The starting design is a nanobody of 117 residues, directed against a transporter from Marinilabiliaceae. The target sequence may represent just one domain of that protein.

Target sequence: MQQRMVLLMGMFFWMVTAQAQQLDAEVMLQEVNKARGQKCKCGHERQSAAPALVWDEKLERAAQRHADDMARKNFFSHTGSDKSTVSSRVDKEKFVWMLVGENLADGYKNEADVVAGWITSPGHCKNIMNPEFTHMGVAVSKDGRYWVQVFATPME

Starting nanobody: EVQLVESGGGLVQPGGSLRLSCVGSGRSLNGDPVGWYRQAPGQEPEFLARITSDGSTSYADSVKGRFTISRDLAKSTVYLQMDYLKPEDTAVYYCNADIDGGIYKAWGQGTQVTVSS

This is the structural model for those sequences.
Amino acid sequence: MQQRMVLLMGMFFWMVTAQAQQLDAEVMLQEVNKARGQKCKCGHERQSAAPALVWDEKLERAAQRHADDMARKNFFSHTGSDKSTVSSRVDKEKFVWMLVGENLADGYKNEADVVAGWITSPGHCKNIMNPEFTHMGVAVSKDGRYWVQVFATPME
Amino acid sequence: EVQLVESGGGLVQPGGSLRLSCVGSGRSLNGDPVGWYRQAPGQEPEFLARITSDGSTSYADSVKGRFTISRDLAKSTVYLQMDYLKPEDTAVYYCNADIDGGIYKAWGQGTQVTVSS
Repeated sequence: MQQRMVLLMGMFFWMVTAQAQQLDAEVMLQEVNKARGQKCKCGHERQSAAPALVWDEKLERAAQRHADDMARKNFFSHTGSDKSTVSSRVDKEKFVWMLVGENLADGYKNEADVVAGWITSPGHCKNIMNPEFTHMGVAVSKDGRYWVQVFATPME
Repeated sequence: EVQLVESGGGLVQPGGSLRLSCVGSGRSLNGDPVGWYRQAPGQEPEFLARITSDGSTSYADSVKGRFTISRDLAKSTVYLQMDYLKPEDTAVYYCNADIDGGIYKAWGQGTQVTVSS
């Protein structure tokens, strides 16, 4: 009688899974507010230092939904797969606003790198340096690829 | 720069009706989505109704069937018709418009509606 080795069946179910990117909100806020605290140029346009932003969980949830939408549907756009915009995504979170803005990024590894990348892009830089924004939320998609930064100014 | 102006507020008895108007100072709102909100003292602002640039409408459940949003393109005016008013409808009523590609929401200064006997 030939005995079969029965060991090892459980090991086939422990294949390595990609770990979801986890955003550190404190680090993200520090990097953005460090940039805002110093005057700079966005492309050729001078920007004054701006007041620090505060983190907002409603804006973070709006950012997270869009980041995950881009990952799930494999696209890169301010327009969601459901035709949503940054403004309609913020409205869905019941944040009542006067002004919204959005920066997107693809393929950055950490908070410092994505902020530096945005600063080198004139349009994204102007959003970061805009003194009329008071609140921010940022998310990265579960696969770690897409970054979404949402800015807003509440009504009042 | 556009400024929104609400009008048509006032004092009305319960069961009465009012029509609010929203216009843009400086330019027409005909191409912009327009919404109505209200805020009572000490409360968060409440969404009431919205009309898109293509004329589609939506309403909060609290006012569906009593309030009607409409647009008069010839007058460049957005209306909120409010029927069967109740004391709990007492608030400042604001209109807004989504401008600059939808990243800026311009707000009016508000008009008081008071429903009281």

At the outset the nanobody has no reliably predicted position on the target, so none of its residues can be assigned a contact. Nothing here is measured in the laboratory: every structure and every outcome is computed. Each round makes one substitution in the running best, which is initially the starting design. Residues are numbered sequentially along each chain, without an antibody numbering scheme.

## Round 1: glutamate at 104

The first substitution is Y to E at position 104, in the nanobody's third hypervariable loop, CDR3. The tyrosine has no established partner on the target. The predicted change in binding is a decrease. Exchanging an aromatic ring for a negative charge leaves the nanobody without a dependable placement, so no particular contact explains the loss.

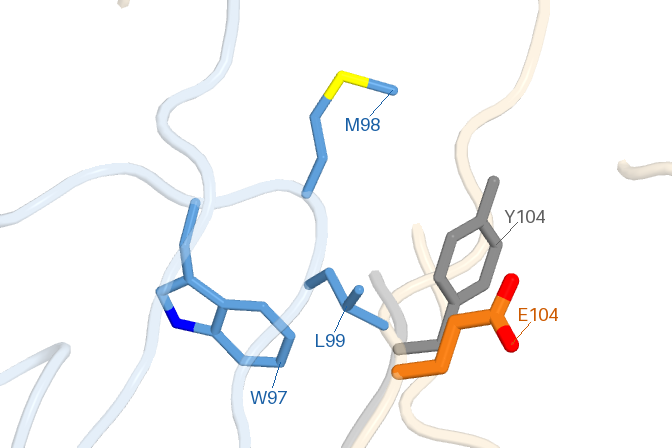
Y to E at position 104 near target W97, M98 and L99, with the old side chain in gray, the new one in orange and target residues in blue. Each close-up shows one of several predicted models, with close polar atoms joined by dashes; the text counts only contacts that most of the models share.

## Round 2: methionine at 104

Next comes Y to M at position 104, which replaces the same tyrosine with a flexible, nonpolar chain. With methionine in place, predicted binding is weaker than for the running best. The placement remains uncertain, but hydrophobic character alone does not seem to make up for the ring.

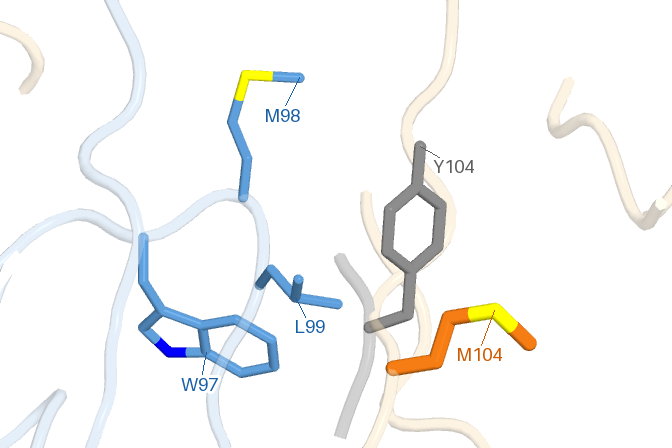
Y to M at position 104, with target W97, M98 and L99.

## Round 3: tyrosine at 102

G to Y at position 102 puts a large ring on a CDR3 residue that has neither a side chain nor known contacts. The calculation suggests poorer binding to the target, and no clear binding mode emerges. Glycine allows backbone angles that other residues disfavor, and the loop may need that freedom.

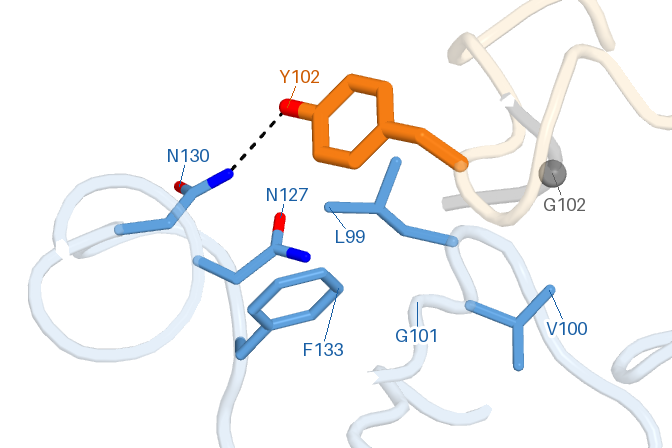
G to Y at position 102, with the old binder overlaid on the new pose and target residues including L99, V100, G101 and F133.

## Round 4: glutamate at 105

K to E at position 105 reverses the charge of a CDR3 lysine whose partners cannot yet be identified. The substitution is expected to make the nanobody a weaker binder. With the complex still undefined, a preference for positive charge here is only a possibility.

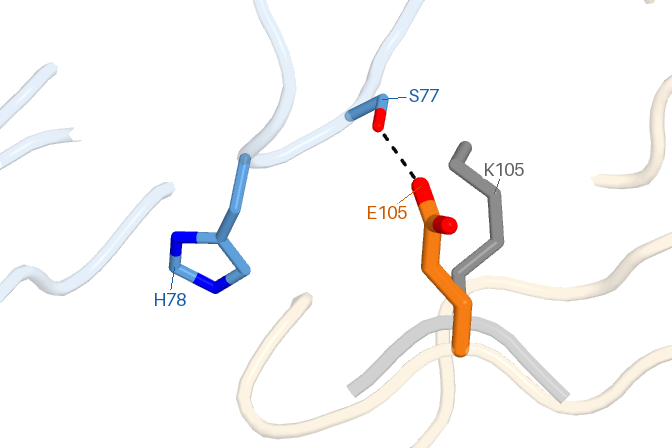
K to E at position 105, with the old binder overlaid on the new pose and target S77 and H78.

## Round 5: valine at 102

G to V at position 102 gives the same glycine a compact, branched side chain. This variant is predicted to lower affinity, and its position on the target stays unresolved. Valine branches close to the backbone and restricts it, which could hinder a turn in the loop.

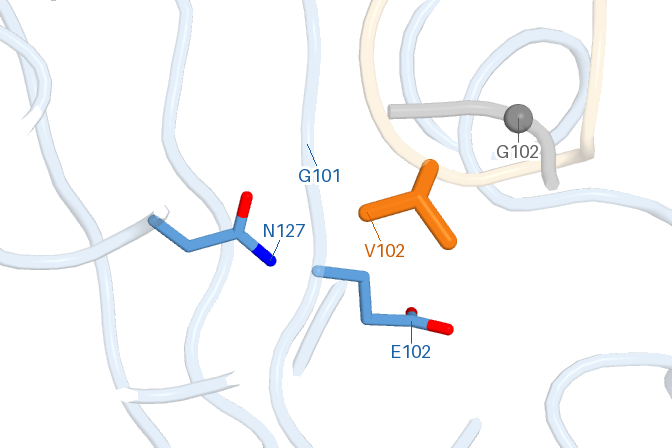
G to V at position 102, with the old binder overlaid on the new pose and target G101, E102 and N127.

## Round 6: isoleucine at 105

K to I at position 105 exchanges the lysine, still without an assigned contact, for a branched hydrocarbon. Taken on its own, isoleucine appears to disfavor binding in the model. There is no trustworthy interface to inspect, although this substitution, like glutamate, removes the positive charge.

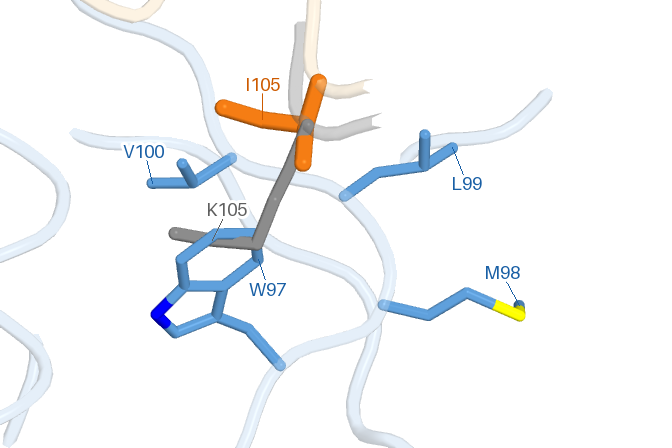
K to I at position 105, with the old binder overlaid on the new pose and target W97, M98, L99 and V100.

## Round 7: leucine at 102

G to L at position 102 replaces the glycine with a side chain that branches farther from the backbone than valine does. Computed binding falls, again with no settled placement. Tyrosine, valine and leucine all add bulk and reduce backbone freedom, and either effect could account for their shared result.

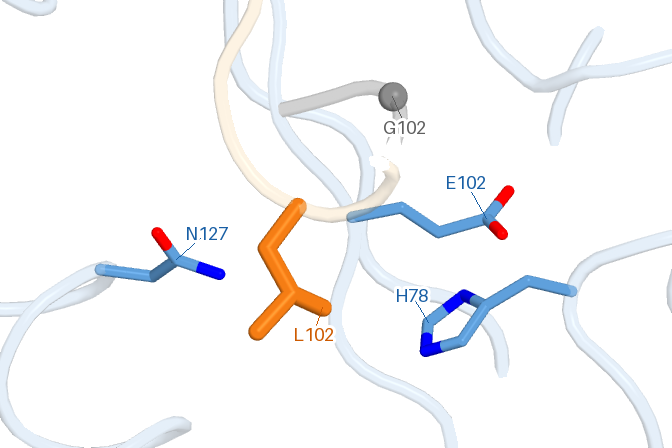
G to L at position 102, with the old binder overlaid on the new pose and target H78, E102 and N127.

## Round 8: serine at 104

Y to S at position 104 keeps a hydroxyl group but removes the tyrosine ring, whose contacts remain unknown. With serine in place, the nanobody is predicted to bind more weakly than the running best. Serine may offer too little surface or reach, but the model is too uncertain to show this.

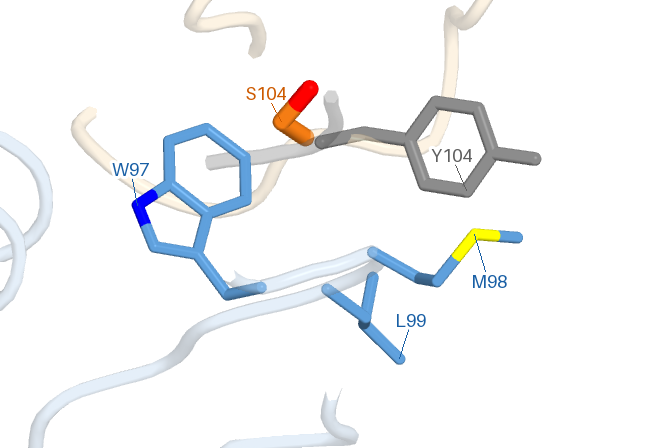
Y to S at position 104, with target W97, M98 and L99.

## Round 9: isoleucine at 104

Y to I at position 104 trades the flat ring for a branched aliphatic group. Modelling points to poorer binding, and the nanobody still finds no definite site. Together with methionine, this suggests that being nonpolar is not sufficient at this position.

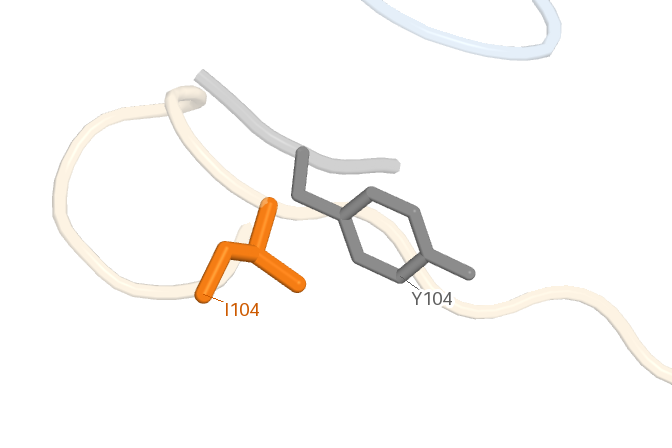
Y to I at position 104, with the old binder overlaid on the new pose and no target residue near enough to draw.

## Round 10: asparagine at 105

K to N at position 105 replaces the long, charged lysine with a short, neutral amide. Asparagine renders the nanobody less effective at binding, according to the prediction. No contacts can be assigned before or after, but polarity alone seems not to replace what lysine provides.

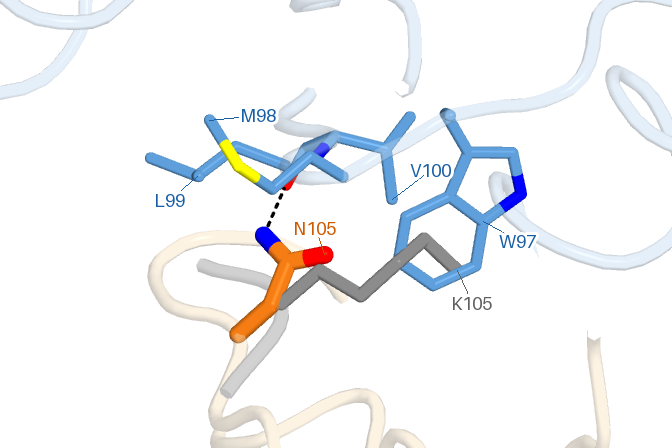
K to N at position 105, with the old binder overlaid on the new pose and target W97, M98, L99 and V100.

## Round 11: tyrosine at 105

K to Y at position 105 puts an aromatic ring in place of that lysine. The variant is classed as lowering predicted affinity, and it too lacks a credible placement. Acidic, aliphatic, amide and aromatic replacements have now all fallen short here, which hints that the positive charge matters. The starting design remains the running best.

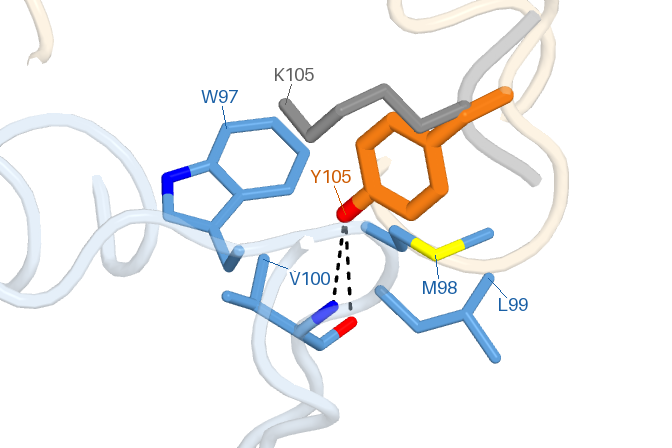
K to Y at position 105, with the old binder overlaid on the new pose and target W97, M98, L99 and V100.

## Round 12: tyrosine at 103

I to Y at position 103 changes a CDR3 isoleucine that has no identifiable contact with the target. Taken on its own, tyrosine appears to favor binding in the model, and this variant becomes the running best.

The nanobody now has a defined placement. Its Y103 rests against target V86, in a helix, and target V100, in a strand, and forms a backbone-to-backbone hydrogen bond with V100. Isoleucine has the same backbone groups, so the advantage probably comes from the side chain. A broad ring can cover both valines, and that may hold the loop where its backbone can pair with the target strand.

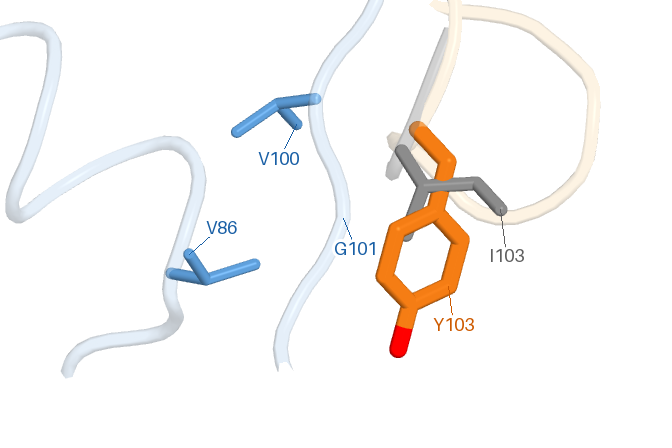
I to Y at position 103, with target V86, V100 and G101.

## Round 13: arginine at 105

The next substitution is K to R at position 105, in the design carrying Y103. Here the lysine forms a salt bridge with target D91, lies against target W97 and M98, and makes a backbone-to-backbone hydrogen bond with M98. The predicted change in binding is a large increase, and R105 is carried forward.

Arginine makes the same set of contacts, so no new partner explains the gain. The difference may lie in their quality. Its flat guanidinium group can offer two hydrogen bonds to the carboxylate of target D91, and it presents more surface to the neighboring residues than the amino group of lysine does.

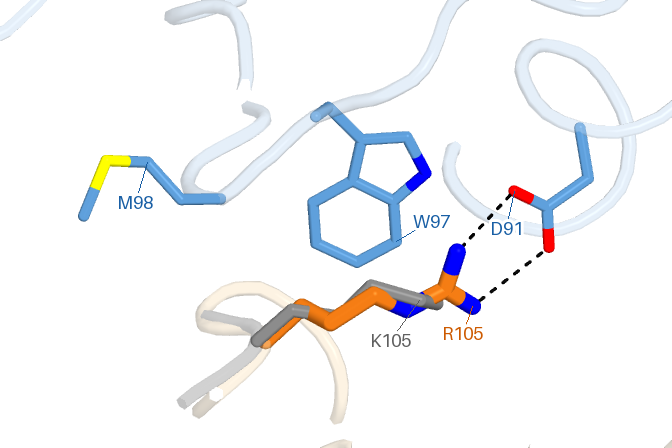
K to R at position 105, with target D91, W97 and M98.

## Round 14: arginine at 104

Y to R at position 104 is made in the design carrying Y103 and R105, where the tyrosine touches target M98 and L99. With arginine in place, modelled binding is stronger than for the running best, and the substitution is kept.

Nanobody R104 gives up the contact with target M98, retains the one with L99, and adds a salt bridge to E132 in a target loop. Arginine seems to suit this site because its hydrocarbon stem can lie against the leucine while its charged tip reaches the glutamate. Glutamate, methionine, serine and isoleucine could not supply that charge, although they were tried in the starting design, so the comparison is indirect.

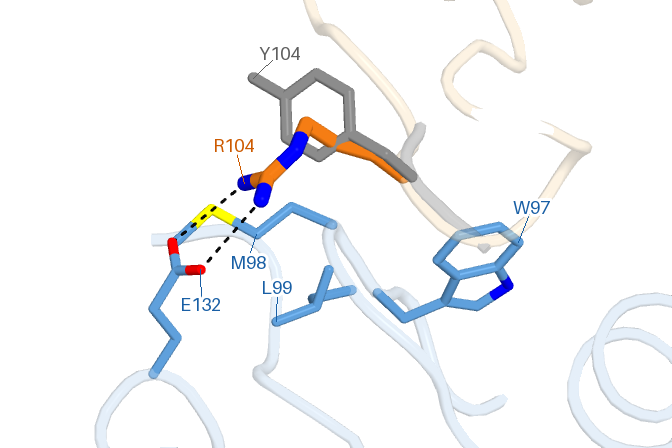
Y to R at position 104, with target W97, M98, L99 and E132.

## Round 15: tryptophan at 105

R to W at position 105 replaces the arginine that pairs with target D91, contacts W97 and M98, and bonds to the M98 backbone. The calculation suggests much poorer binding, so arginine stays.

The nanobody loses its defined placement altogether, even with Y103 and R104 present. Tryptophan cannot form the salt bridge, and its rigid rings may fit badly where a slender chain lay before.

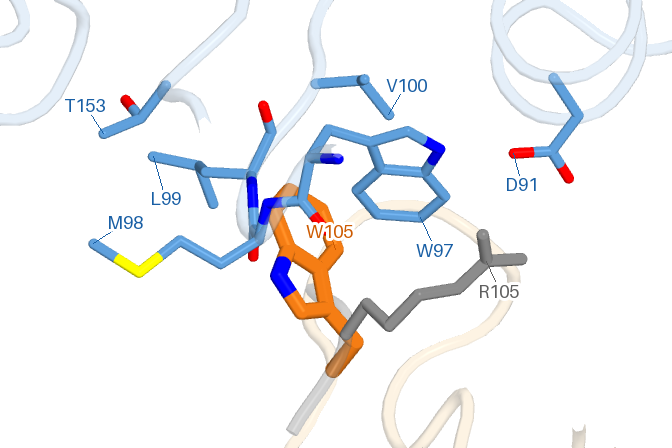
R to W at position 105, with the variant overlaid on the earlier design's pose and target residues including D91, W97 and M98.

## Round 16: methionine at 105

R to M at position 105 replaces the same arginine, with its links to target D91, W97 and M98, by an unbranched, neutral chain. Methionine is predicted to make the nanobody a far weaker binder, and the running best is unchanged.

Nanobody M105 keeps the contact with target W97 and the backbone hydrogen bond to M98, but loses the D91 salt bridge and the packing against M98. The nanobody shifts, and its framework residue P45 gains a contact with target M155, which does not compensate. Since methionine is slender and flexible, excess bulk is an unlikely cause. The missing positive charge is the simplest explanation, and it fits every unfavorable replacement at this position.

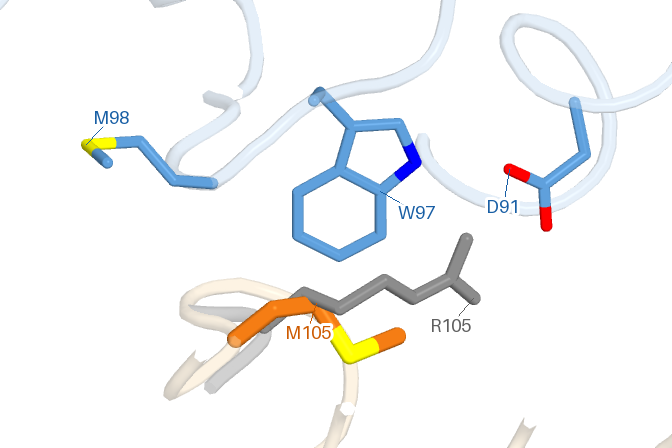
R to M at position 105, with target D91, W97 and M98.

## The resulting design

The best design overall comes from round 14 and carries three substitutions: I to Y at position 103, Y to R at position 104 and K to R at position 105. Its interface is modelled with confidence, and its predicted binding is far better than that of the starting design.

Final nanobody: EVQLVESGGGLVQPGGSLRLSCVGSGRSLNGDPVGWYRQAPGQEPEFLARITSDGSTSYADSVKGRFTISRDLAKSTVYLQMDYLKPEDTAVYYCNADIDGGYRRAWGQGTQVTVSS

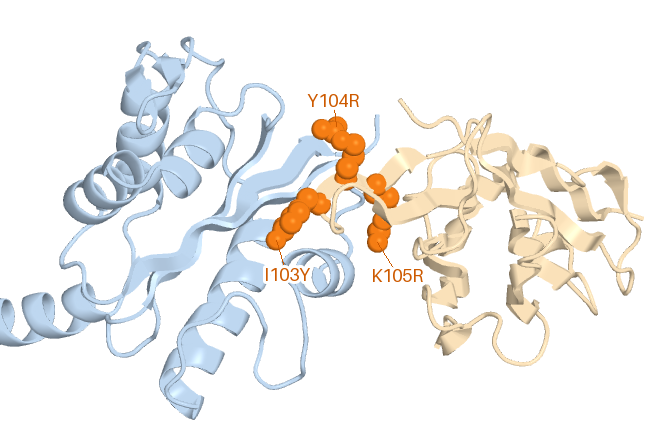
The whole final complex, with the target in pale blue, the nanobody in pale orange and the side chains that differ from the start as orange spheres.

The predictions favor a CDR3 that lies along the target strand from M98 to V100, held by backbone hydrogen bonds from nanobody positions 103 and 105. Position 103 does better with tyrosine than isoleucine, covering target V86 and V100. Position 104 favors a long, positive side chain that touches target L99 and reaches E132. Position 105 favors a positive charge for target D91, with arginine well ahead of lysine.

The nanobody framework supplies a largely hydrophobic patch alongside the loop. Its Y37 and P45 meet target V96, and its Y94 meets target M155. Nanobody W107 touches both of those residues and hydrogen bonds to the backbone of target W97. These framework positions were not varied, so their individual importance is untested.

The predictions argue against neutral or acidic residues at nanobody position 105. More tentatively, because the evidence comes from designs with no settled placement, they disfavor acidic, small or aliphatic residues at 104 and bulky replacements for the glycine at 102. What this target appears to want is backbone pairing along its strand, an aromatic ring over V86 and V100, and an arginine for each of D91 and E132.